Interviewer: The target is a reverse transcriptase zinc-binding domain-containing protein from leotiomyceta, a large group of fungi, and the sequence here may be only one domain of it. The binder is a nanobody, numbered straight along its chain.
Target: MLSQLRTGMARINSYLSKIGAAESDMCECGRAPETMEHFLFRCTRWEAERESMRQVGQGMMGNLSFFLGGKSASDGPKWAPNLEAVRAAIKFVMATGRLS
Starting nanobody: QVQLQESGGGLVQAGGSLRLSCAASGTISSINAMGWYRQAPGKERELVAGIFFYGLETYADSVKSRFTISRDNAKNTVYLQMNSLKPEDTAVYYCAAIRFGGTVKYYWGQGTQVTVSS

The predicted pose of the binder on its target:
Amino acid sequence: MLSQLRTGMARINSYLSKIGAAESDMCECGRAPETMEHFLFRCTRWEAERESMRQVGQGMMGNLSFFLGGKSASDGPKWAPNLEAVRAAIKFVMATGRLS
Amino acid sequence: QVQLQESGGGLVQAGGSLRLSCAASGTISSINAMGWYRQAPGKERELVAGIFFYGLETYADSVKSRFTISRDNAKNTVYLQMNSLKPEDTAVYYCAAIRFGGTVKYYWGQGTQVTVSS
Repeated sequence: MLSQLRTGMARINSYLSKIGAAESDMCECGRAPETMEHFLFRCTRWEAERESMRQVGQGMMGNLSFFLGGKSASDGPKWAPNLEAVRAAIKFVMATGRLS
Repeated sequence: QVQLQESGGGLVQAGGSLRLSCAASGTISSINAMGWYRQAPGKERELVAGIFFYGLETYADSVKSRFTISRDNAKNTVYLQMNSLKPEDTAVYYCAAIRFGGTVKYYWGQGTQVTVSS
């Protein structure tokens, strides 16, 4: 468990540092490029599935690091991932697989 | 490219057990989640269980406490242990892998039939 936590944190932090540079094709919803931010927080195709995240992360909607368990520059040295939030994001992602 | 190879499906009596396996190969370094979905005839595909970064697991309510997902990182293989099987569990079970890139991308196995007789 602890080694999976440290490995997962390193992996997700590396991913978060890279996605700002990526170019993306337009989402099938037609409103914006298909980015992780658009997918998790804005795409209207998935509004029903997103409810799990809204229930956990009111006020934090739009915050990728919060929902993916990454440490941001504004987090202090005692920061730890909010695993309830990460689990809600996982539930969202897996639910969209029904139609993917 | 990610390739998924499922195995372990079959016919089993109600109350029995099966263990599904899904081996991943190809460009697996960016795979952040793997899981199992199922689809019965005339029904929509549904999530059964998933395992994600941090080792977090999620389960459909209908299978909680009966099914267990696990991962063997050395083999890049995910397992679904299915206990106390019911006729309602009859379906084709699909392995999925999820890549985080600019957004999520899903890769699918071919499916393995699970049939639970009463």
Where does the nanobody sit?

Designer: Mostly on target helices, over a greasy surface that includes L5, M9, I12, V86, I90, V93 and M94. Charged residues such as R11, R87 and R98 lie among them, and loop residues E34, G69 and P81 add to the edges. In the binder's CDR2, F53 and Y54 reach toward I12, L68 and V86, while L56 covers V86, R87 and I90. In CDR3, F100 sits against I12, Y15 and M36, and Y106 lies near the helix end at V93 to G97. Everything we discuss, structures and binding effects alike, comes from computation, not from measurement.

Interviewer: The first mutant carries two swaps, F52->L in CDR2 and Y106->R in CDR3. True or false: it is a weaker binder than the template?

Designer: True, and the predicted loss is large. In the template, F52 rests on target I90, while the Y106 side chain hydrogen-bonds to T96 and the backbone of V93 and lies against G97 and S100. The mutant has no reliably modelled placement, so its new contacts can't be read. One possible reason is that arginine brings a charge where an aromatic ring had been lying flush. The template is unchanged.

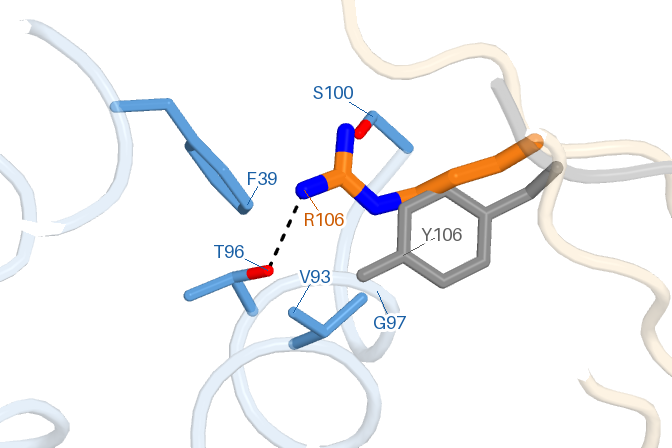
Close-up of Y106->R near target residues F39, V93, T96, G97 and S100, with the old side chain gray, the new one orange and the target blue. Throughout, dashed lines are the polar contacts of just the one model drawn; the discussion ignores those that don't recur across predictions.

Interviewer: Next, F53->H and Y54->N, neighbors in CDR2. Relative to the template, is this mutant tighter or looser?

Designer: Looser, by prediction. F53 had been lying against I12, L68 and V86, but H53 holds no lasting contact. Y54 had filled a pocket lined by L5, G8, M9, G69, P81 and V86, with a side-chain hydrogen bond to the G69 backbone; N54 only grazes V86 and I90. Probably the smaller, more polar side chains fill this greasy pocket poorly. Backbone hydrogen bonds from I31 to R11 and E57 to R87 go too. The template stays.

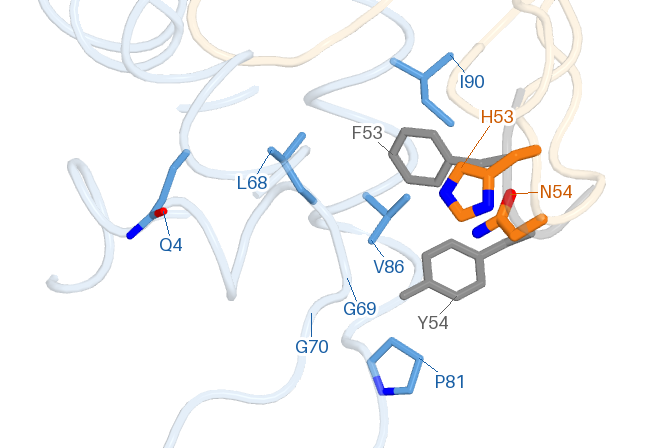
Close-up of F53->H and Y54->N beside target residues L68, G69, P81, V86 and I90.

Interviewer: Now Y54->H, paired with F100->N in CDR3. How does this mutant rank against the template?

Designer: Far below it, in the predictions. Y54 has the pocket role just described, and F100 contacts I12, Y15 and M36. With both replaced, the model gives no dependable pose. A likely factor is that asparagine is small and polar where F100 offered a large greasy ring, though the pair can't be separated. We keep the template.

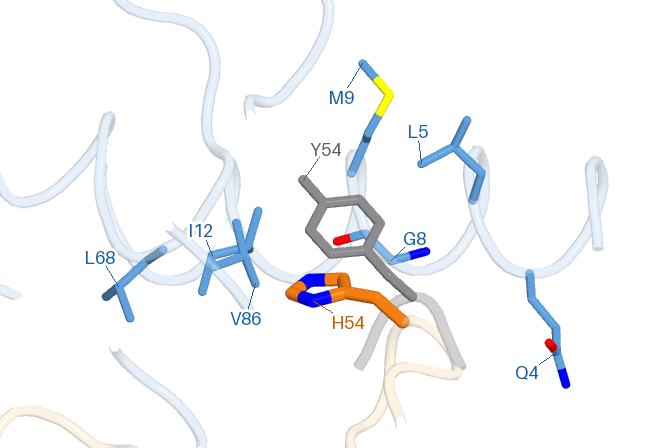
Close-up of Y54->H, laid onto the template's pose, near target residues L5, G8, M9, I12, L68 and V86.

Interviewer: Two more in CDR2: F52->S and T58->L. Are they predicted to strengthen or weaken binding?

Designer: Predicted to strengthen it. S52 still touches I90, as F52 did. T58 touched only I90, whereas L58 spreads over R87, I90 and K91, plausibly because leucine is larger and greasier. There are costs: R45 loses its hydrogen bond to the G97 backbone, and Y54 loses its packing against M9 and G69. The swaps came together, so neither can be singled out. Both are carried forward in a new template.

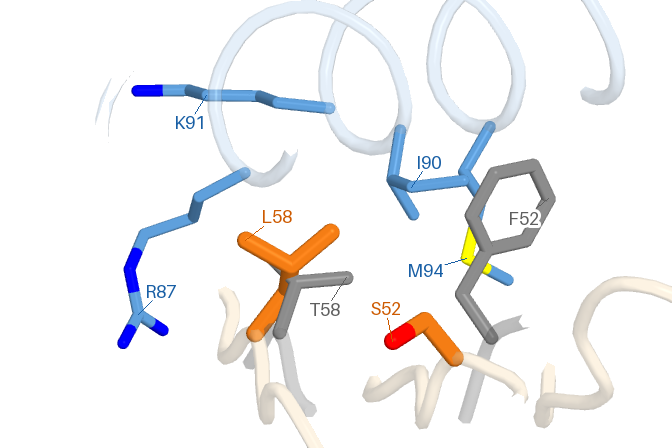
Close-up of F52->S and T58->L beside target residues R87, I90, K91 and M94.

Interviewer: On that template, I98->L and G102->Y, both in CDR3. Does this mutant bind worse?

Designer: Yes, worse, as predicted. Yet the direct contacts survive: L98 still covers V93 and M94, and residue 102 keeps its backbone-to-backbone hydrogen bond with M36. The losses are elsewhere, in the backbone hydrogen bonds from S29 and I31 to R11 and in F53's contact with R11. Tyrosine's bulk in place of glycine may disturb the fit, but the contacts don't prove it. The template holds.

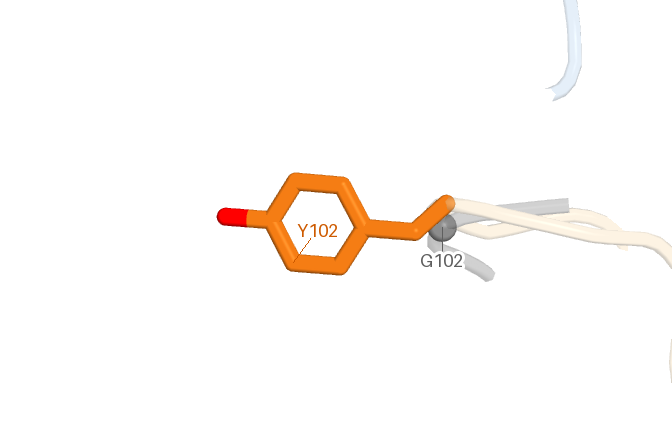
Close-up of G102->Y with the old binder laid onto the new pose; no target residue is close enough to be drawn.

Interviewer: Then G35->D in CDR1 with L56->T in CDR2. True or false: this makes a weaker binder?

Designer: True, and much weaker by prediction. G35 merely brushes M94, while L56 lies against V86 and R87. No trustworthy pose emerges for the mutant. Threonine is smaller and more polar than leucine, which may leave V86 poorly covered, but aspartate beside M94 could matter as well. Neither swap is kept.

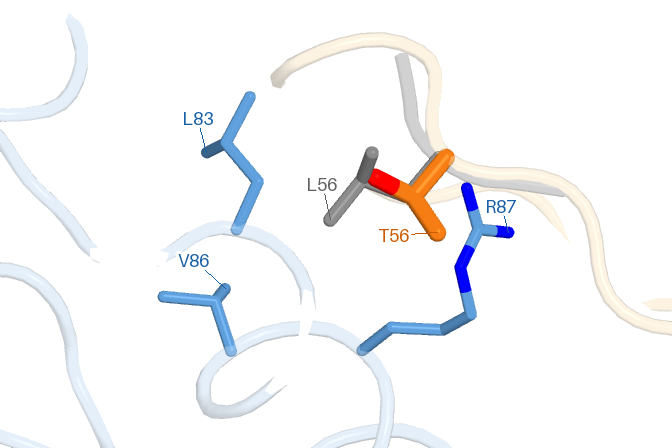
Close-up of L56->T, laid onto the template's pose, near target residues L83, V86 and R87.

Interviewer: Two CDR1 swaps, S29->R and G35->N. Tighter or looser than the template?

Designer: Looser, with a large predicted drop. S29 makes a backbone hydrogen bond to R11, and G35 sits at the edge of M94. Again the model can't place the mutant with confidence. An arginine at 29 would bring positive charge toward the target's own R11, a plausible source of repulsion. The template remains.

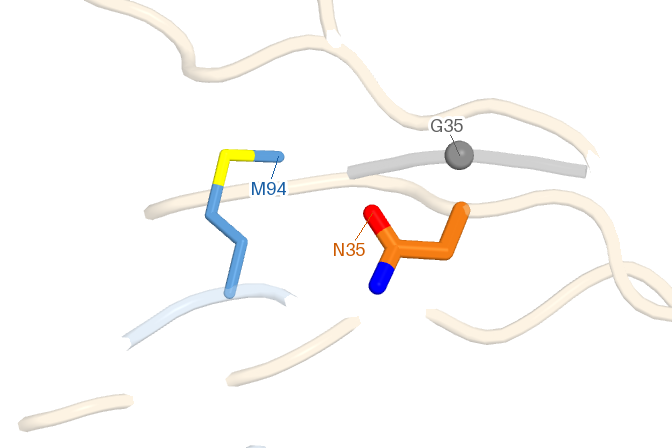
Close-up of G35->N beside target residue M94.

Interviewer: L56->M in CDR2 and G101->E in CDR3. Where does this mutant rank?

Designer: Level with the template, on the predictions. M56 keeps V86 and R87 and adds L83, which makes sense for a side chain about as greasy and as long as leucine. E101 loses the backbone hydrogen bond that G101 made to Y15, but G102 now makes one there, giving up its bond with M36. With no clear gain, the template is left alone.

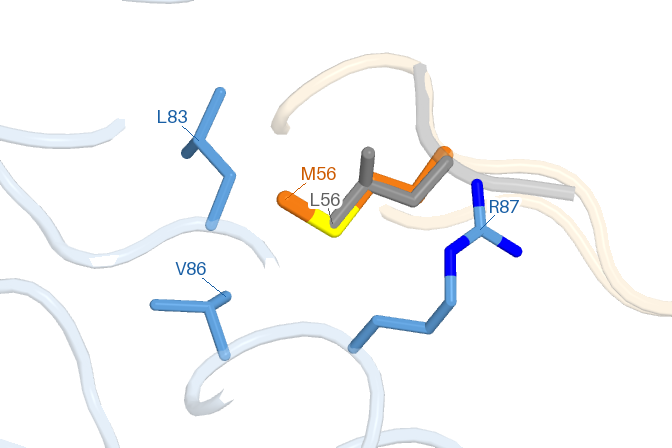
Close-up of L56->M beside target residues L83, V86 and R87.

Interviewer: F53->H and Y54->N return, this time on the newer template. Is binding predicted to strengthen or weaken?

Designer: Predicted to weaken, as on the starting design. Here F53 lies against T7, G8 and R11, and Y54 against L5, G8 and V86 with its side-chain bond to the G69 backbone. H53 finds no stable partner, and N54 just skims V86. The whole pose shifts, and S29 and I31 lose their backbone bonds to R11. The same inference fits: too little greasy bulk for this pocket. The template stands.

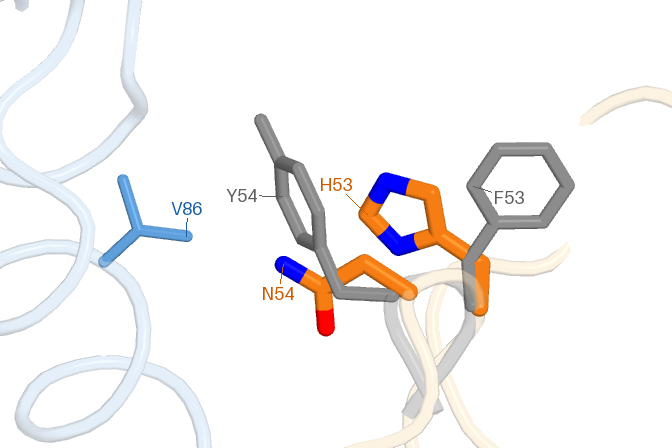
Close-up of F53->H and Y54->N near target residue V86, with the old binder laid onto the new pose.

Interviewer: G102->W and Y106->M, both in CDR3. Does this one bind worse?

Designer: Yes, and far worse in the predictions. W102 keeps the backbone pairing with M36. Y106, however, had hydrogen-bonded to T96 and the V93 backbone while covering V93, G97 and S100, and M106 keeps no steady contact. Methionine has no hydroxyl to replace tyrosine's, which probably hurts. S29 and I31 also lose their bonds to R11, so W102 may share the blame. Neither swap is adopted.

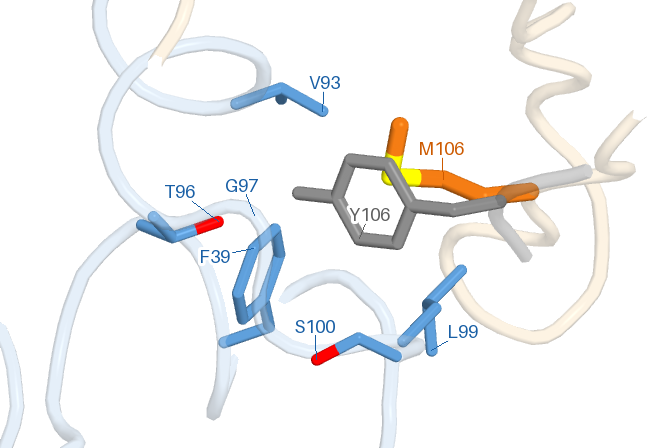
Close-up of Y106->M beside target residues F39, V93, T96, G97 and S100.

Interviewer: Back to CDR2 for F53->Y and L56->I. True or false: this mutant is a weaker binder?

Designer: False; it is predicted to be stronger. Y53 moves from T7, G8 and R11 to I12, V86 and I90, and its side chain hydrogen-bonds to the L68 backbone. I56 keeps L56's contacts with V86 and R87. Y54 regains M9 and G69, and R45 regains its bond to the G97 backbone. Tyrosine's added hydroxyl plausibly helps, though the pair was never split. The new template carries F52->S, T58->L, F53->Y and L56->I.

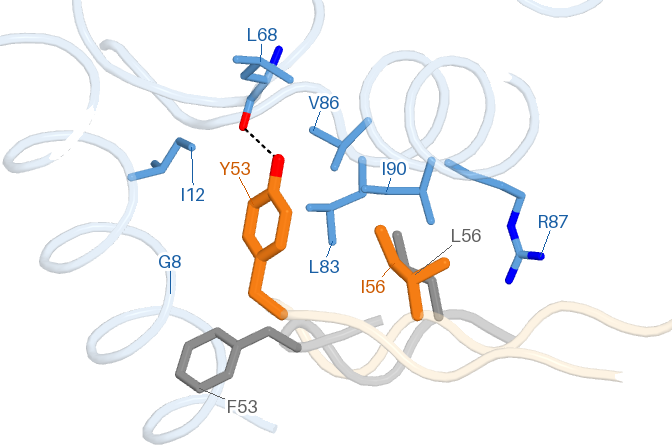
Close-up of F53->Y and L56->I beside target residues I12, L68, V86, R87 and I90.

Interviewer: Two CDR2 glycines now: G50->E and G55->W. Tighter or looser?

Designer: Looser, by a wide predicted margin. G50 is only just in reach of M94, and G55 of Q4. The mutant gets no pose worth reading. Large side chains where glycine had none may simply not fit, but which one does the harm is unknown. The template is kept.

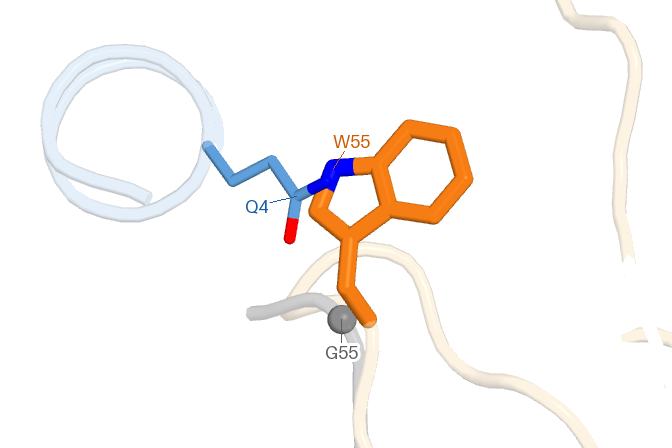
Close-up of G55->W, laid onto the template's pose, near target residue Q4.

Interviewer: Y54->F in CDR2 with T103->Q in CDR3. How does it rank?

Designer: Far below the template, as predicted. F54 keeps most of the pocket, including L5, M9 and V86, but loses P81, L83 and the hydrogen bond to the G69 backbone, since phenylalanine lacks the hydroxyl. Q103 still lies against E34 but loses T103's hydrogen bond to it. Y53 also gives up V86 and I90. These losses fit the direction, though they don't fully explain the size. Both swaps are dropped.

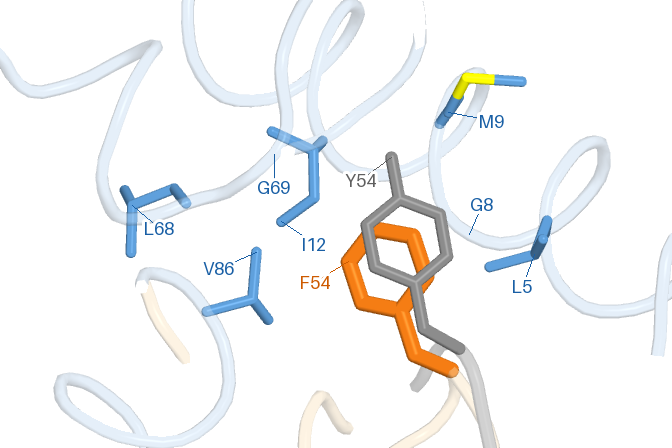
Close-up of Y54->F beside target residues L5, G8, M9, I12, G69 and V86.

Interviewer: F100->L and V104->L, both in CDR3. Strengthen or weaken?

Designer: Predicted to weaken binding greatly. F100 touches I12, Y15, M36 and L68; L100 reaches only M36 and V93. V104 covers M36, F39 and V93, while L104 keeps just F39. Y53 loses its bond to the L68 backbone too. Leucine is greasy but lacks the wide aromatic ring, which may be why it can't stand in for F100. The template doesn't change.

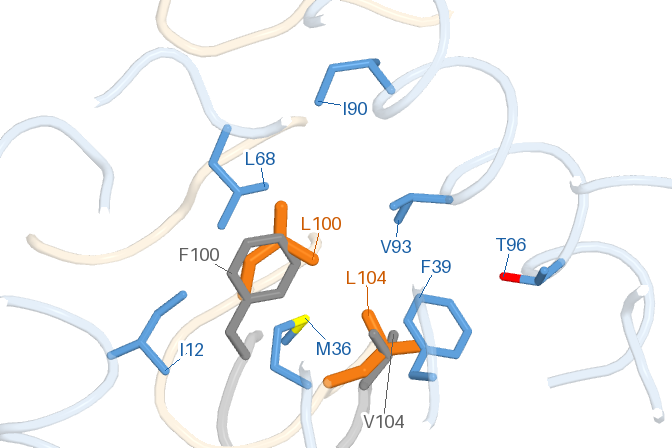
Close-up of F100->L and V104->L beside target residues I12, M36, F39, L68 and V93.

Interviewer: S52->E and Y53->V in CDR2. Does this mutant bind worse?

Designer: Yes, worse, in the predictions. E52 still touches I90. V53 swaps I12, V86 and I90 for G8 and R11, and the hydrogen bond to the L68 backbone disappears. Valine is smaller and has no hydroxyl, so it plausibly can't do tyrosine's job. In CDR3, T103 loses its bond to E34, and V104 loses M36 and V93. The template stays put.

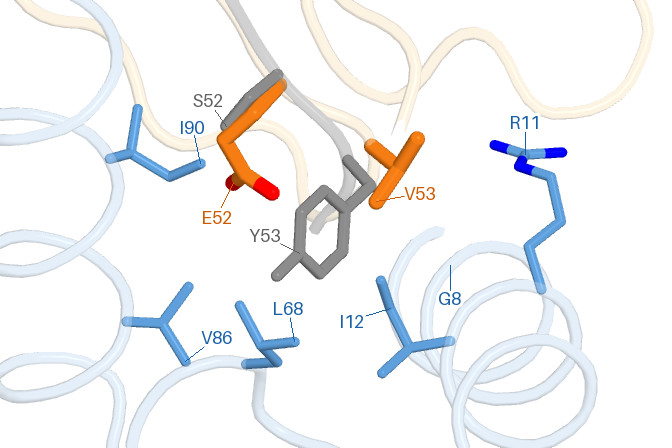
Close-up of S52->E and Y53->V beside target residues G8, R11, I12, L68, V86 and I90.

Interviewer: F100->G and G101->P, side by side in CDR3. True or false: a weaker binder?

Designer: True, and much weaker by prediction. F100 fills the space among I12, Y15, M36 and L68, and G101 makes a backbone hydrogen bond to Y15. The mutant can't be placed reliably. Glycine has no side chain to fill that space, which is reason enough to expect a loss, though proline may add to it. Neither is carried forward.

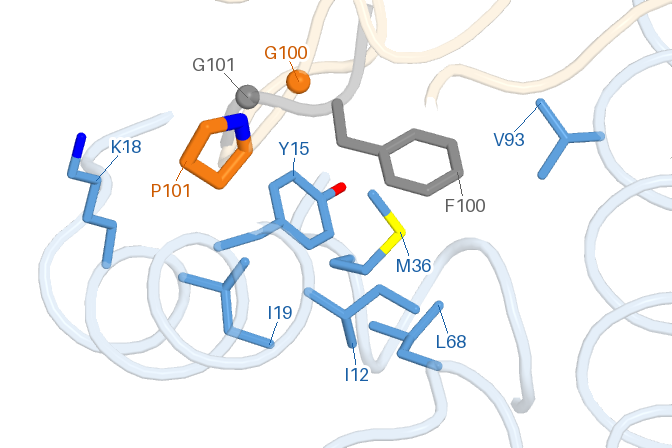
Close-up of F100->G and G101->P near target residues I12, Y15, M36, L68 and V93.

Interviewer: So which design ends up on top?

Designer: The template with F52->S, F53->Y, L56->I and T58->L. It is predicted to bind far more strongly than the starting nanobody, with moderate confidence in the modelled interface.
Best design: QVQLQESGGGLVQAGGSLRLSCAASGTISSINAMGWYRQAPGKERELVAGISYYGIELYADSVKSRFTISRDNAKNTVYLQMNSLKPEDTAVYYCAAIRFGGTVKYYWGQGTQVTVSS

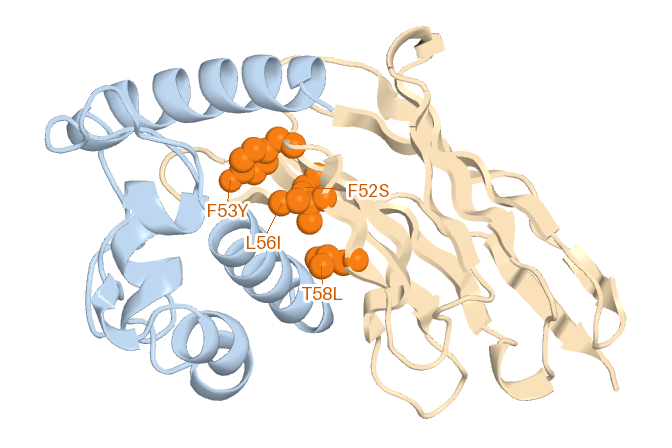
The whole complex, with the target pale blue, the binder pale orange and the side chains that differ from the start shown as orange spheres.

Interviewer: What does this target want from a binder?

Designer: The predictions favor large aromatic side chains in its greasy pockets, with hydroxyls where they can hydrogen-bond. Every swap was tested in a pair, so each lesson is provisional.

At 54, tyrosine is favored: asparagine, histidine and phenylalanine all appear in weaker mutants. At 53, tyrosine looks best, and histidine and valine do poorly. Position 100 wants phenylalanine rather than asparagine, leucine or glycine, and 106 wants tyrosine rather than arginine or methionine.

Position 56 needs a greasy, medium-sized side chain: leucine, isoleucine and methionine all serve, while threonine appears in a failure. Leucine at 58 and serine at 52 arrive together in a stronger design. Valine at 104 and threonine at 103, which bonds to E34, are best left alone.

As for what to avoid, bulk in place of the glycines at 35, 50, 55 and 102 appears only in weaker mutants, as does positive charge at 29, near R11. Position 101 is less clear: glutamate is tolerated in one pair, while proline sits in a failed one.